Student: The target is an ArsR family transcriptional regulator from Streptomyces: MLVPRTPQHSVHLADPRALRAYTHPTRMKLVGLLRVEGPFTATRAAELTGESVASCSYHLRMLEKYGLVEEAEGGQGREKPWRATARYTDWQDADSEAAEALSMAVVERYFELMAHAIETRQQLPREWREAEQFGDDIVYLTAAELAQLRERLSALLEPYGERFNDASRRPEGAEPVTMLHIAFRNRRGETAP

The starting design is a 63-residue minibinder: NKKELEEQLKRLQKLKARTQRIKAKLDANAEDEDNARLGHFVAKLIDILAAMIEGVKEKIAKA

The two are predicted to dock like this:
């Protein structure tokens, strides 16, 4: 029996075909689900996404073609599970219409996640509702101060990093929490081109 | 391509409508301070979605 491999930190996409393959809403959702709840079969993927088994199998094959997912080992069976090949996807070196489209699709996906979380908030136990945060702030900082805050946040999260790869390190009651870390200098008050 | 932009526009319009319904539910219960605060945050999300929709419409017009 083979032990599943720990995923790489990041998979890098530069090929426009790979970028477009990842940009599809269902495929982005599948990669995210595999990172959090994987490995799982196409049948389980259909349950999680509300798509057909055929649709999920097709999308997983497309993702496999470009190295974003792979079939996992798991003994003998008719349907093998899938897993994500990396914890994160990056494309920062790509400078193309495909890269811009992916960046906008990722923004759209985050809006869907926030809307869902807010919409279903009252279904959460009280302790989870009270712990969740939704908000924004305007803070006047120098570039150096902003960089320091980013570094301190990273350090605060570091002790939790091994929980991603090793479920045995998760205390009872731990649940996956999405944390969006977005801080940018405001541009001057005119509309971008 | 233009077809992909039109599909994106449709998704963004549906998301905006869903987010507007969420705001309406929060506004209906705004006596709760937490709902009022969340309603203000959600209003900002609606404004951002509207801007994204206009941006996609402009790209469709140029395609």
């Amino acid at each position: 029996m083979l032990v599943p491999r720990t995923p790489q930190h990041s998979v890098h996409l530069a090929d426009p075909r790979a970028l477009r393959a990842y940009t599809h809403p269902t495929r982005m959702k599948l990669v995210g689900l595999l990172r959090v709840e994987g490995p799982f079969t196409a049948t389980r993927a259909a349950e999680l996404t509300g798509e057909s088994v055929a649709s999920c199998s097709y999308h997983l094959r497309m993702l496999e073609k470009y190295g974003l997912v792979e079939e996992a080992e798991g003994g003998q069976g008719r349907e093998k599970p899938w897993r994500a090949t990396a914890r994160y996807t990056d494309w920062q070196d790509a400078d193309s219409e495909a890269a811009e489209a992916l960046s906008m699709a990722v923004v759209e996906r985050y809006f869907e996640l926030m809307a869902h979380a807010i919409e279903t908030r009252q279904q959460l136990p009280r302790e989870w509702r009270e712990a969740e945060q939704f908000g924004d702030d305007i803070v006047y900082l120098t570039a150096a101060e902003l960089a320091q805050l980013r570094e301190r946040l990273s350090a605060l999260l570091e002790p939790y990093g091994e929980r991603f790869n090793d479920a045995s390190r998760r205390p009872e009651g731990a649940e996956p929490v999405t944390m969006l870390h977005i801080a940018f200098r405001n541009r001057r008050g005119e509309t971008a081109p | 391509n233009k077809k992909e932009l039109e599909e994106q526009l449709k998704r963004l319009q549906k998301l905006k409508a869903r987010t507007q319904r969420i705001k309406a539910k929060l506004d209906a219960n705004a006596e709760d301070e937490d709902n009022a605060r969340l309603g203000h945050f959600v209003a900002k999300l609606i404004d951002i979605l509207a801007a994204m929709i206009e941006g996609v419409k402009e790209k469709i017009a140029k395609a």

How does it sit?

Tutor: Its two helices lie against a target helix and a nearby loop. Binder Leu15, Leu45, Ile48, Leu49 and Met52 surround target Phe111, while binder Ile22, Leu38, Phe41 and Val42 cover target Ile118. Salt bridges flank these hydrophobic patches. All structures and binding effects here are predicted by a model, not observed in experiments. Residues we discuss numbered 100 or above are the target's, and the rest are the binder's.

Student: The first step is Ile48Met, at a residue resting on target Phe111. What happens?

Tutor: Predicted binding is improved, so this becomes the parent, the design that further mutations build on. Met48 keeps Phe111 and also reaches Pro193, although binder Ile22 loses Ile118. The longer, flexible side chain probably fits this edge better.

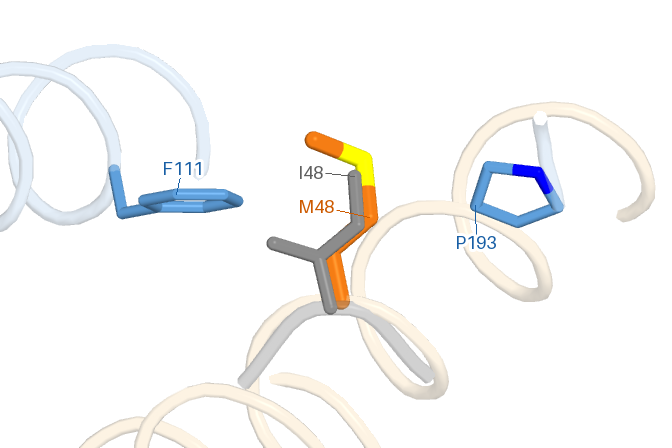
Ile48Met beside target Phe111 and Pro193, with the old side chain gray, the new one orange and target residues blue. Dashes in these pictures mark polar contacts in a single prediction; the text counts only contacts that most of the models share.

Student: Leu26 only grazes target Ile118. What about Leu26Tyr?

Tutor: Predicted binding is essentially unchanged, and the parent stays. Tyr26 settles against Ile118 and contacts shift around Glu108, with no clear net benefit.

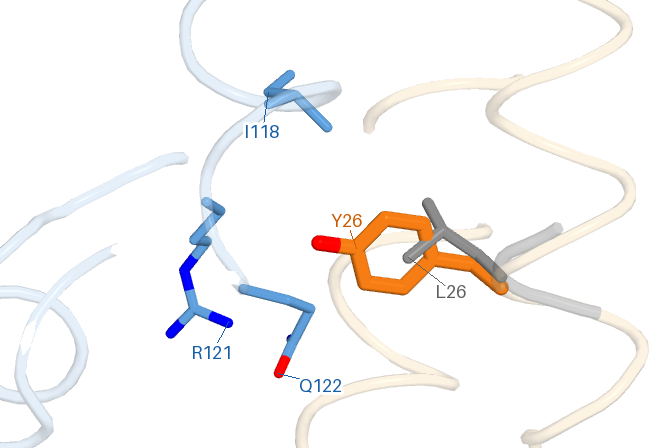
Leu26Tyr with target Ile118, Arg121 and Gln122.

Student: Asp34 forms a salt bridge with target Arg121. How does Asp34Ala fare?

Tutor: It is predicted to be harmless, but is not kept. Alanine makes no lasting target contact, so the bridge seems to contribute little, perhaps because water competes for both charges.

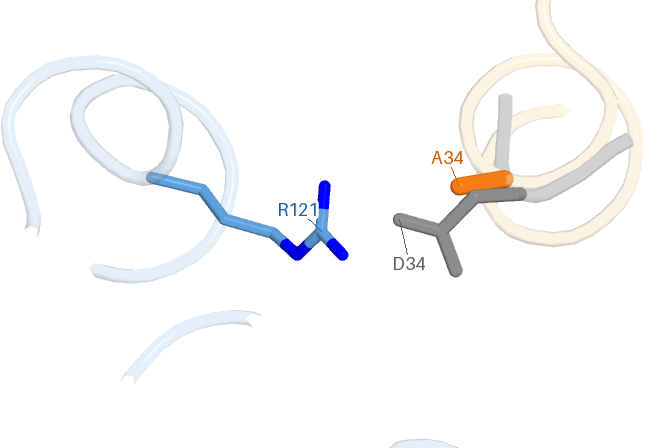
Asp34Ala near target Arg121.

Student: And Gly55Asn, where the glycine has no regular partner on the target?

Tutor: It is level with the parent by the score, and Gly55 stays. Asparagine finds no partner either, which probably explains the tie.

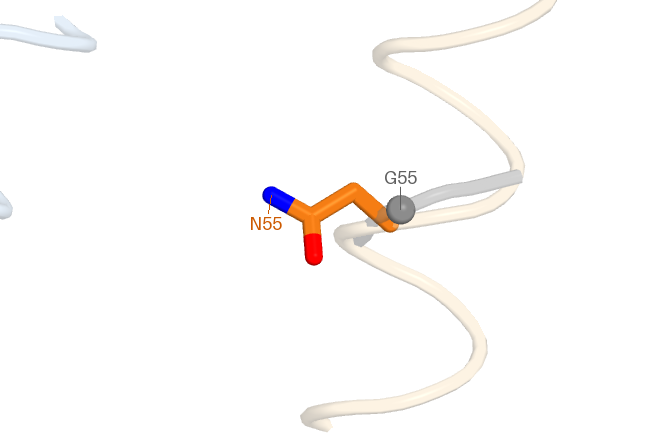
Gly55Asn, with no target residue close enough to draw.

Student: Back to Asp34 and its bridge to Arg121. What does Asp34Glu do?

Tutor: Expected affinity is about the same, so the parent stands. The longer glutamate keeps the bridge and also lies against Arg121. Neither removing nor extending this contact appears to matter much.

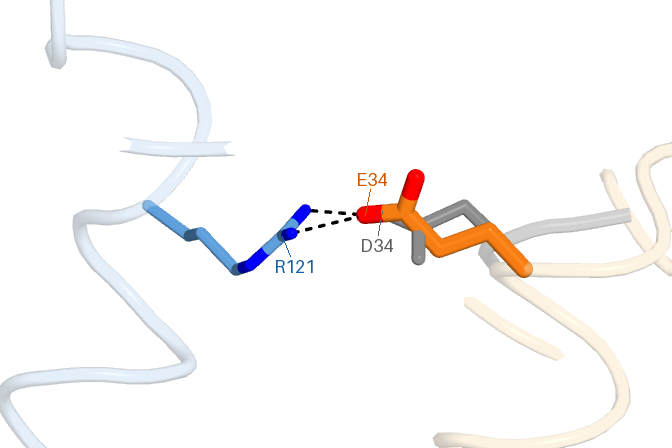
Asp34Glu near target Arg121.

Student: Leu12 lies against target Glu108. What about Leu12Arg?

Tutor: That is predicted to bind worse and is dropped. Arg12 still touches Glu108 but forms no salt bridge. It may bring a charge to the interface without compensation, next to binder Arg11, which already pairs with that glutamate.

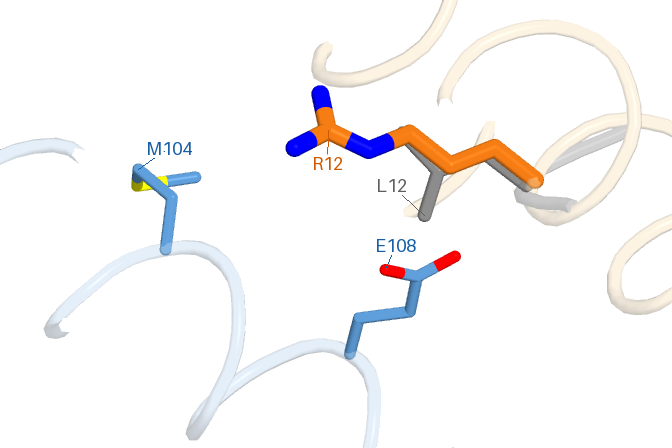
Leu12Arg with target Met104 and Glu108.

Student: The next step combines Lys10Gly, Leu26Tyr and Leu38Met. In the parent, Lys10 has no lasting target contact, Leu26 brushes Ile118, and Leu38 touches Arg121 and Phe134. What is the result?

Tutor: The combination is superior by the score, and all three mutations enter the parent. Gly10 stays off the target. Tyr26 rests on Ile118 and hydrogen-bonds to its backbone, while Met38 adds Ile118 to the leucine's contacts. Fuller coverage of Ile118 is a plausible reason, but no single mutation can take the credit, and Leu26Tyr alone is neutral.

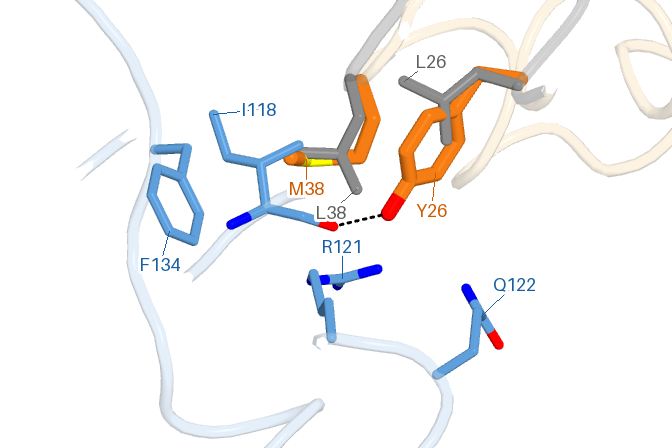
Leu38Met and Leu26Tyr with target Ile118, Arg121, Gln122 and Phe134.

Student: Lys59 has a salt bridge to target Glu100. How does Lys59Tyr compare?

Tutor: Predicted binding is unchanged, and lysine stays. Tyr59 has no persistent target contact, while binder Met52 picks up Glu108. This outlying bridge also looks dispensable.

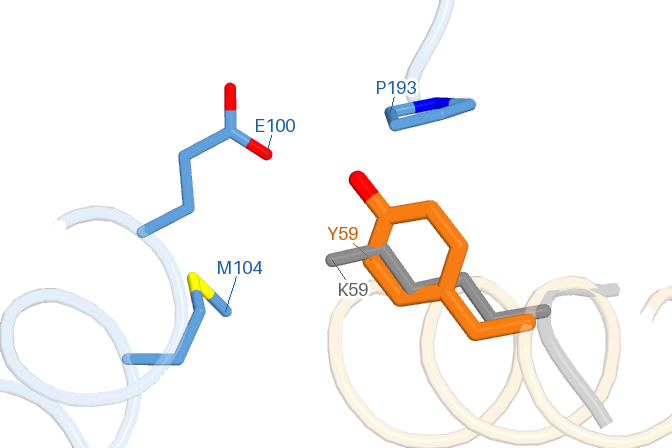
Lys59Tyr with target Glu100, Met104 and Pro193.

Student: What about Gln8Met, Leu12Phe and Met52Leu together? Gln8 skims target Met104 and Glu108, Leu12 meets Glu108, and Met52 sits on Val107 and Phe111.

Tutor: The set is predicted to be neither helpful nor harmful, and is not adopted. Met8 and Phe12 both lean on Met104, Phe12 retains Glu108, and Leu52 keeps both of the methionine's partners. Either covering Met104 adds little, or gains and losses cancel.

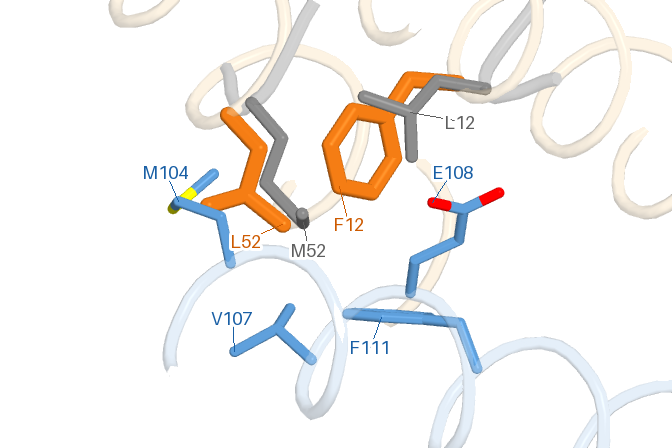
Met52Leu and Leu12Phe with target Met104, Val107, Glu108 and Phe111.

Student: Met38 touches target Ile118, Arg121 and Phe134. What follows from Met38Ala?

Tutor: It is expected to reduce affinity, so Met38 remains. Alanine loses those contacts, and binder Arg37 loses its hydrogen bond to the Phe134 backbone, though it also escapes the like charge of Arg121. A larger side chain seems necessary to fill the space between the target's helix and loop.

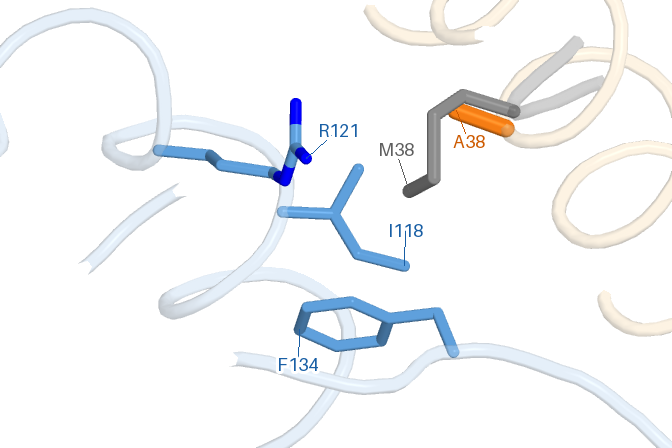
Met38Ala with target Ile118, Arg121 and Phe134.

Student: Now take Leu12His, Leu45Ile and Met52Leu. Leu12 contacts target Glu108, Leu45 contacts Phe111 and Met114, and Met52 contacts Val107 and Phe111. How does that go?

Tutor: This design is inferior by the score and is set aside. His12 keeps Glu108, but Ile45 and Leu52 hold only Phe111, and binder Lys44 no longer presses against Asp136. Thinner packing around Phe111 may be responsible, though the mutations' effects cannot be separated.

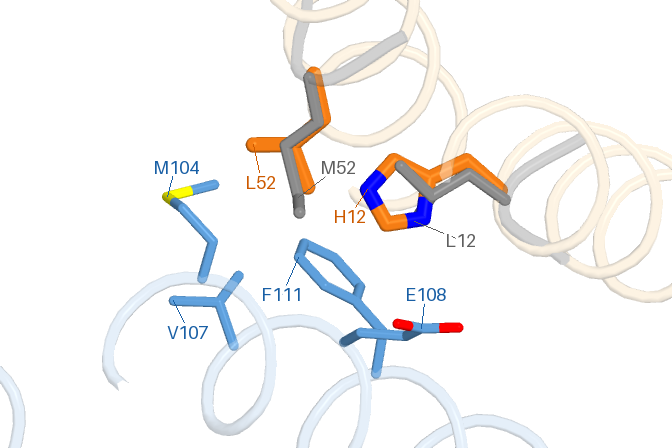
Met52Leu and Leu12His with target Met104, Val107, Glu108 and Phe111.

Student: Lys44 rests against target Asp136 and forms a salt bridge with it. What about Lys44His?

Tutor: It is predicted to bind about as well, leaving the parent in place. His44 hydrogen-bonds to Asp136, so one polar contact may substitute for another.

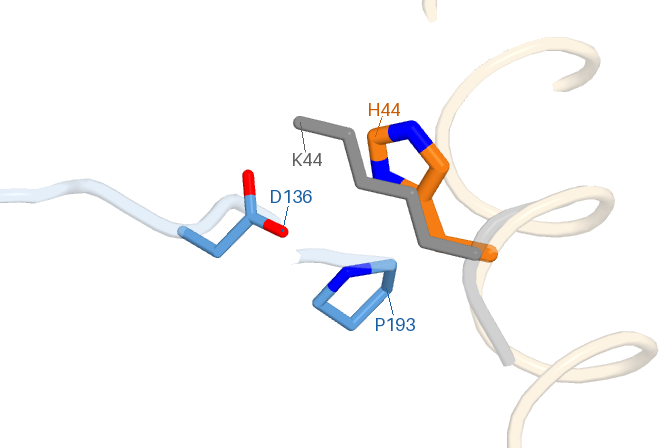
Lys44His with target Asp136 and Pro193.

Student: Another step makes Ile22Leu, Tyr26Met and Met52Trp. Ile22 touches target Ala115 and Glu119, Tyr26 holds Ile118, and Met52 covers Val107 and Phe111. What happens?

Tutor: Predicted binding is reduced, and none is kept. Leu22 trades Ala115 for Ile118, Met26 hardly reaches Ile118 and lacks the backbone hydrogen bond, and Trp52 spreads onto Met104 and Glu108 as well. Losing the tyrosine or accommodating the bulky tryptophan could be costly, but this step isolates neither.

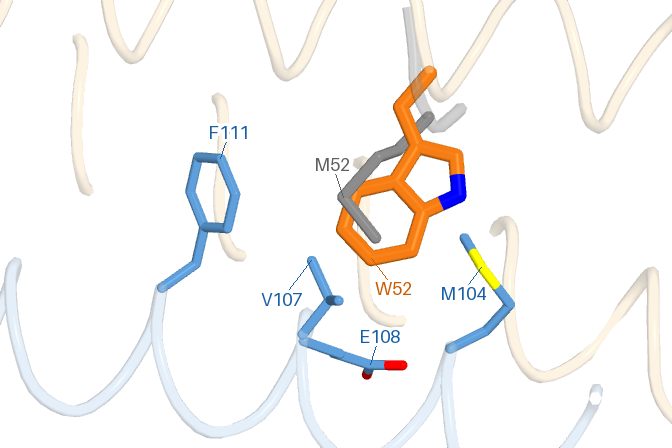
Met52Trp with target Met104, Val107, Glu108 and Phe111.

Student: Thr19 makes only glancing contact with target Ala115. What does Thr19Tyr do?

Tutor: It is expected to enhance affinity and joins the parent. Tyr19 lies against Phe111 and Ala115 and hydrogen-bonds to the backbone of both. Binder Arg18 gains packing with Ala115 and Glu119, while Phe41 loses Ile118. The ring probably fills space that threonine cannot, bringing its hydroxyl within reach of the target backbone.

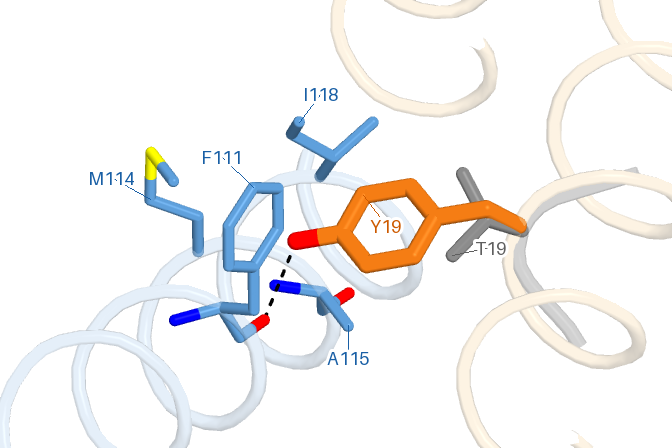
Thr19Tyr with target Phe111, Met114, Ala115 and Ile118.

Student: And Leu45Tyr, where the leucine sits against target Phe111 and Met114?

Tutor: Predicted binding is much the same, so Leu45 stays. Tyr45 keeps both partners and adds Ile118. The contacts do not explain why that brings no gain.

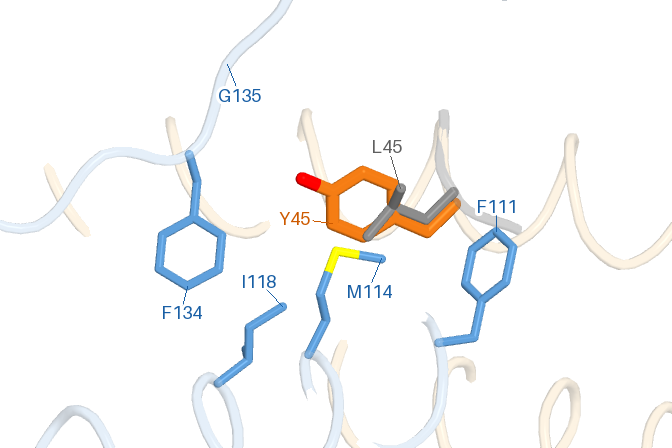
Leu45Tyr with target Phe111, Met114, Ile118, Phe134 and Gly135.

Student: Which design comes out best overall?

Tutor: The one carrying Lys10Gly, Thr19Tyr, Leu26Tyr, Leu38Met and Ile48Met. It is far superior to the start by the score, and its interface is predicted with confidence.

Its sequence is: NKKELEEQLGRLQKLKARYQRIKAKYDANAEDEDNARMGHFVAKLIDMLAAMIEGVKEKIAKA

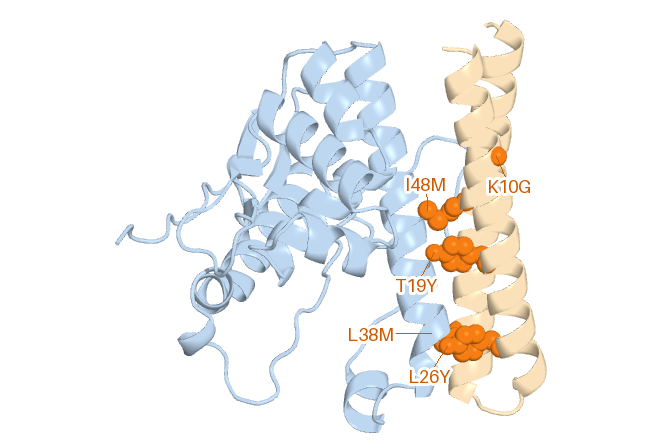
The final complex, with the target pale blue, the binder pale orange and side chains that differ from the start as orange spheres.

Student: So what does this target want from a binder?

Tutor: The predictions favor close hydrophobic coverage of target Phe111 and Ile118. Leucines at binder positions 15, 45 and 49 and methionines at 48 and 52 surround Phe111, with methionine preferred over isoleucine at 48. A long nonpolar side chain at 38 links Ile118 to Phe134. They also favor tyrosines that both pack and hydrogen-bond to the target backbone, at 19 in its own right and at 26 as part of a combination.

The salt bridges from binder positions 34, 44 and 59 each appear replaceable, and extra contacts alone do not ensure better predicted binding. The predictions argue against alanine at 38 and arginine at 12. Less certainly, since those mutations come in groups, they also discourage giving up the contacts with target Met114 and Val107 or the hydrogen bond from binder Tyr26.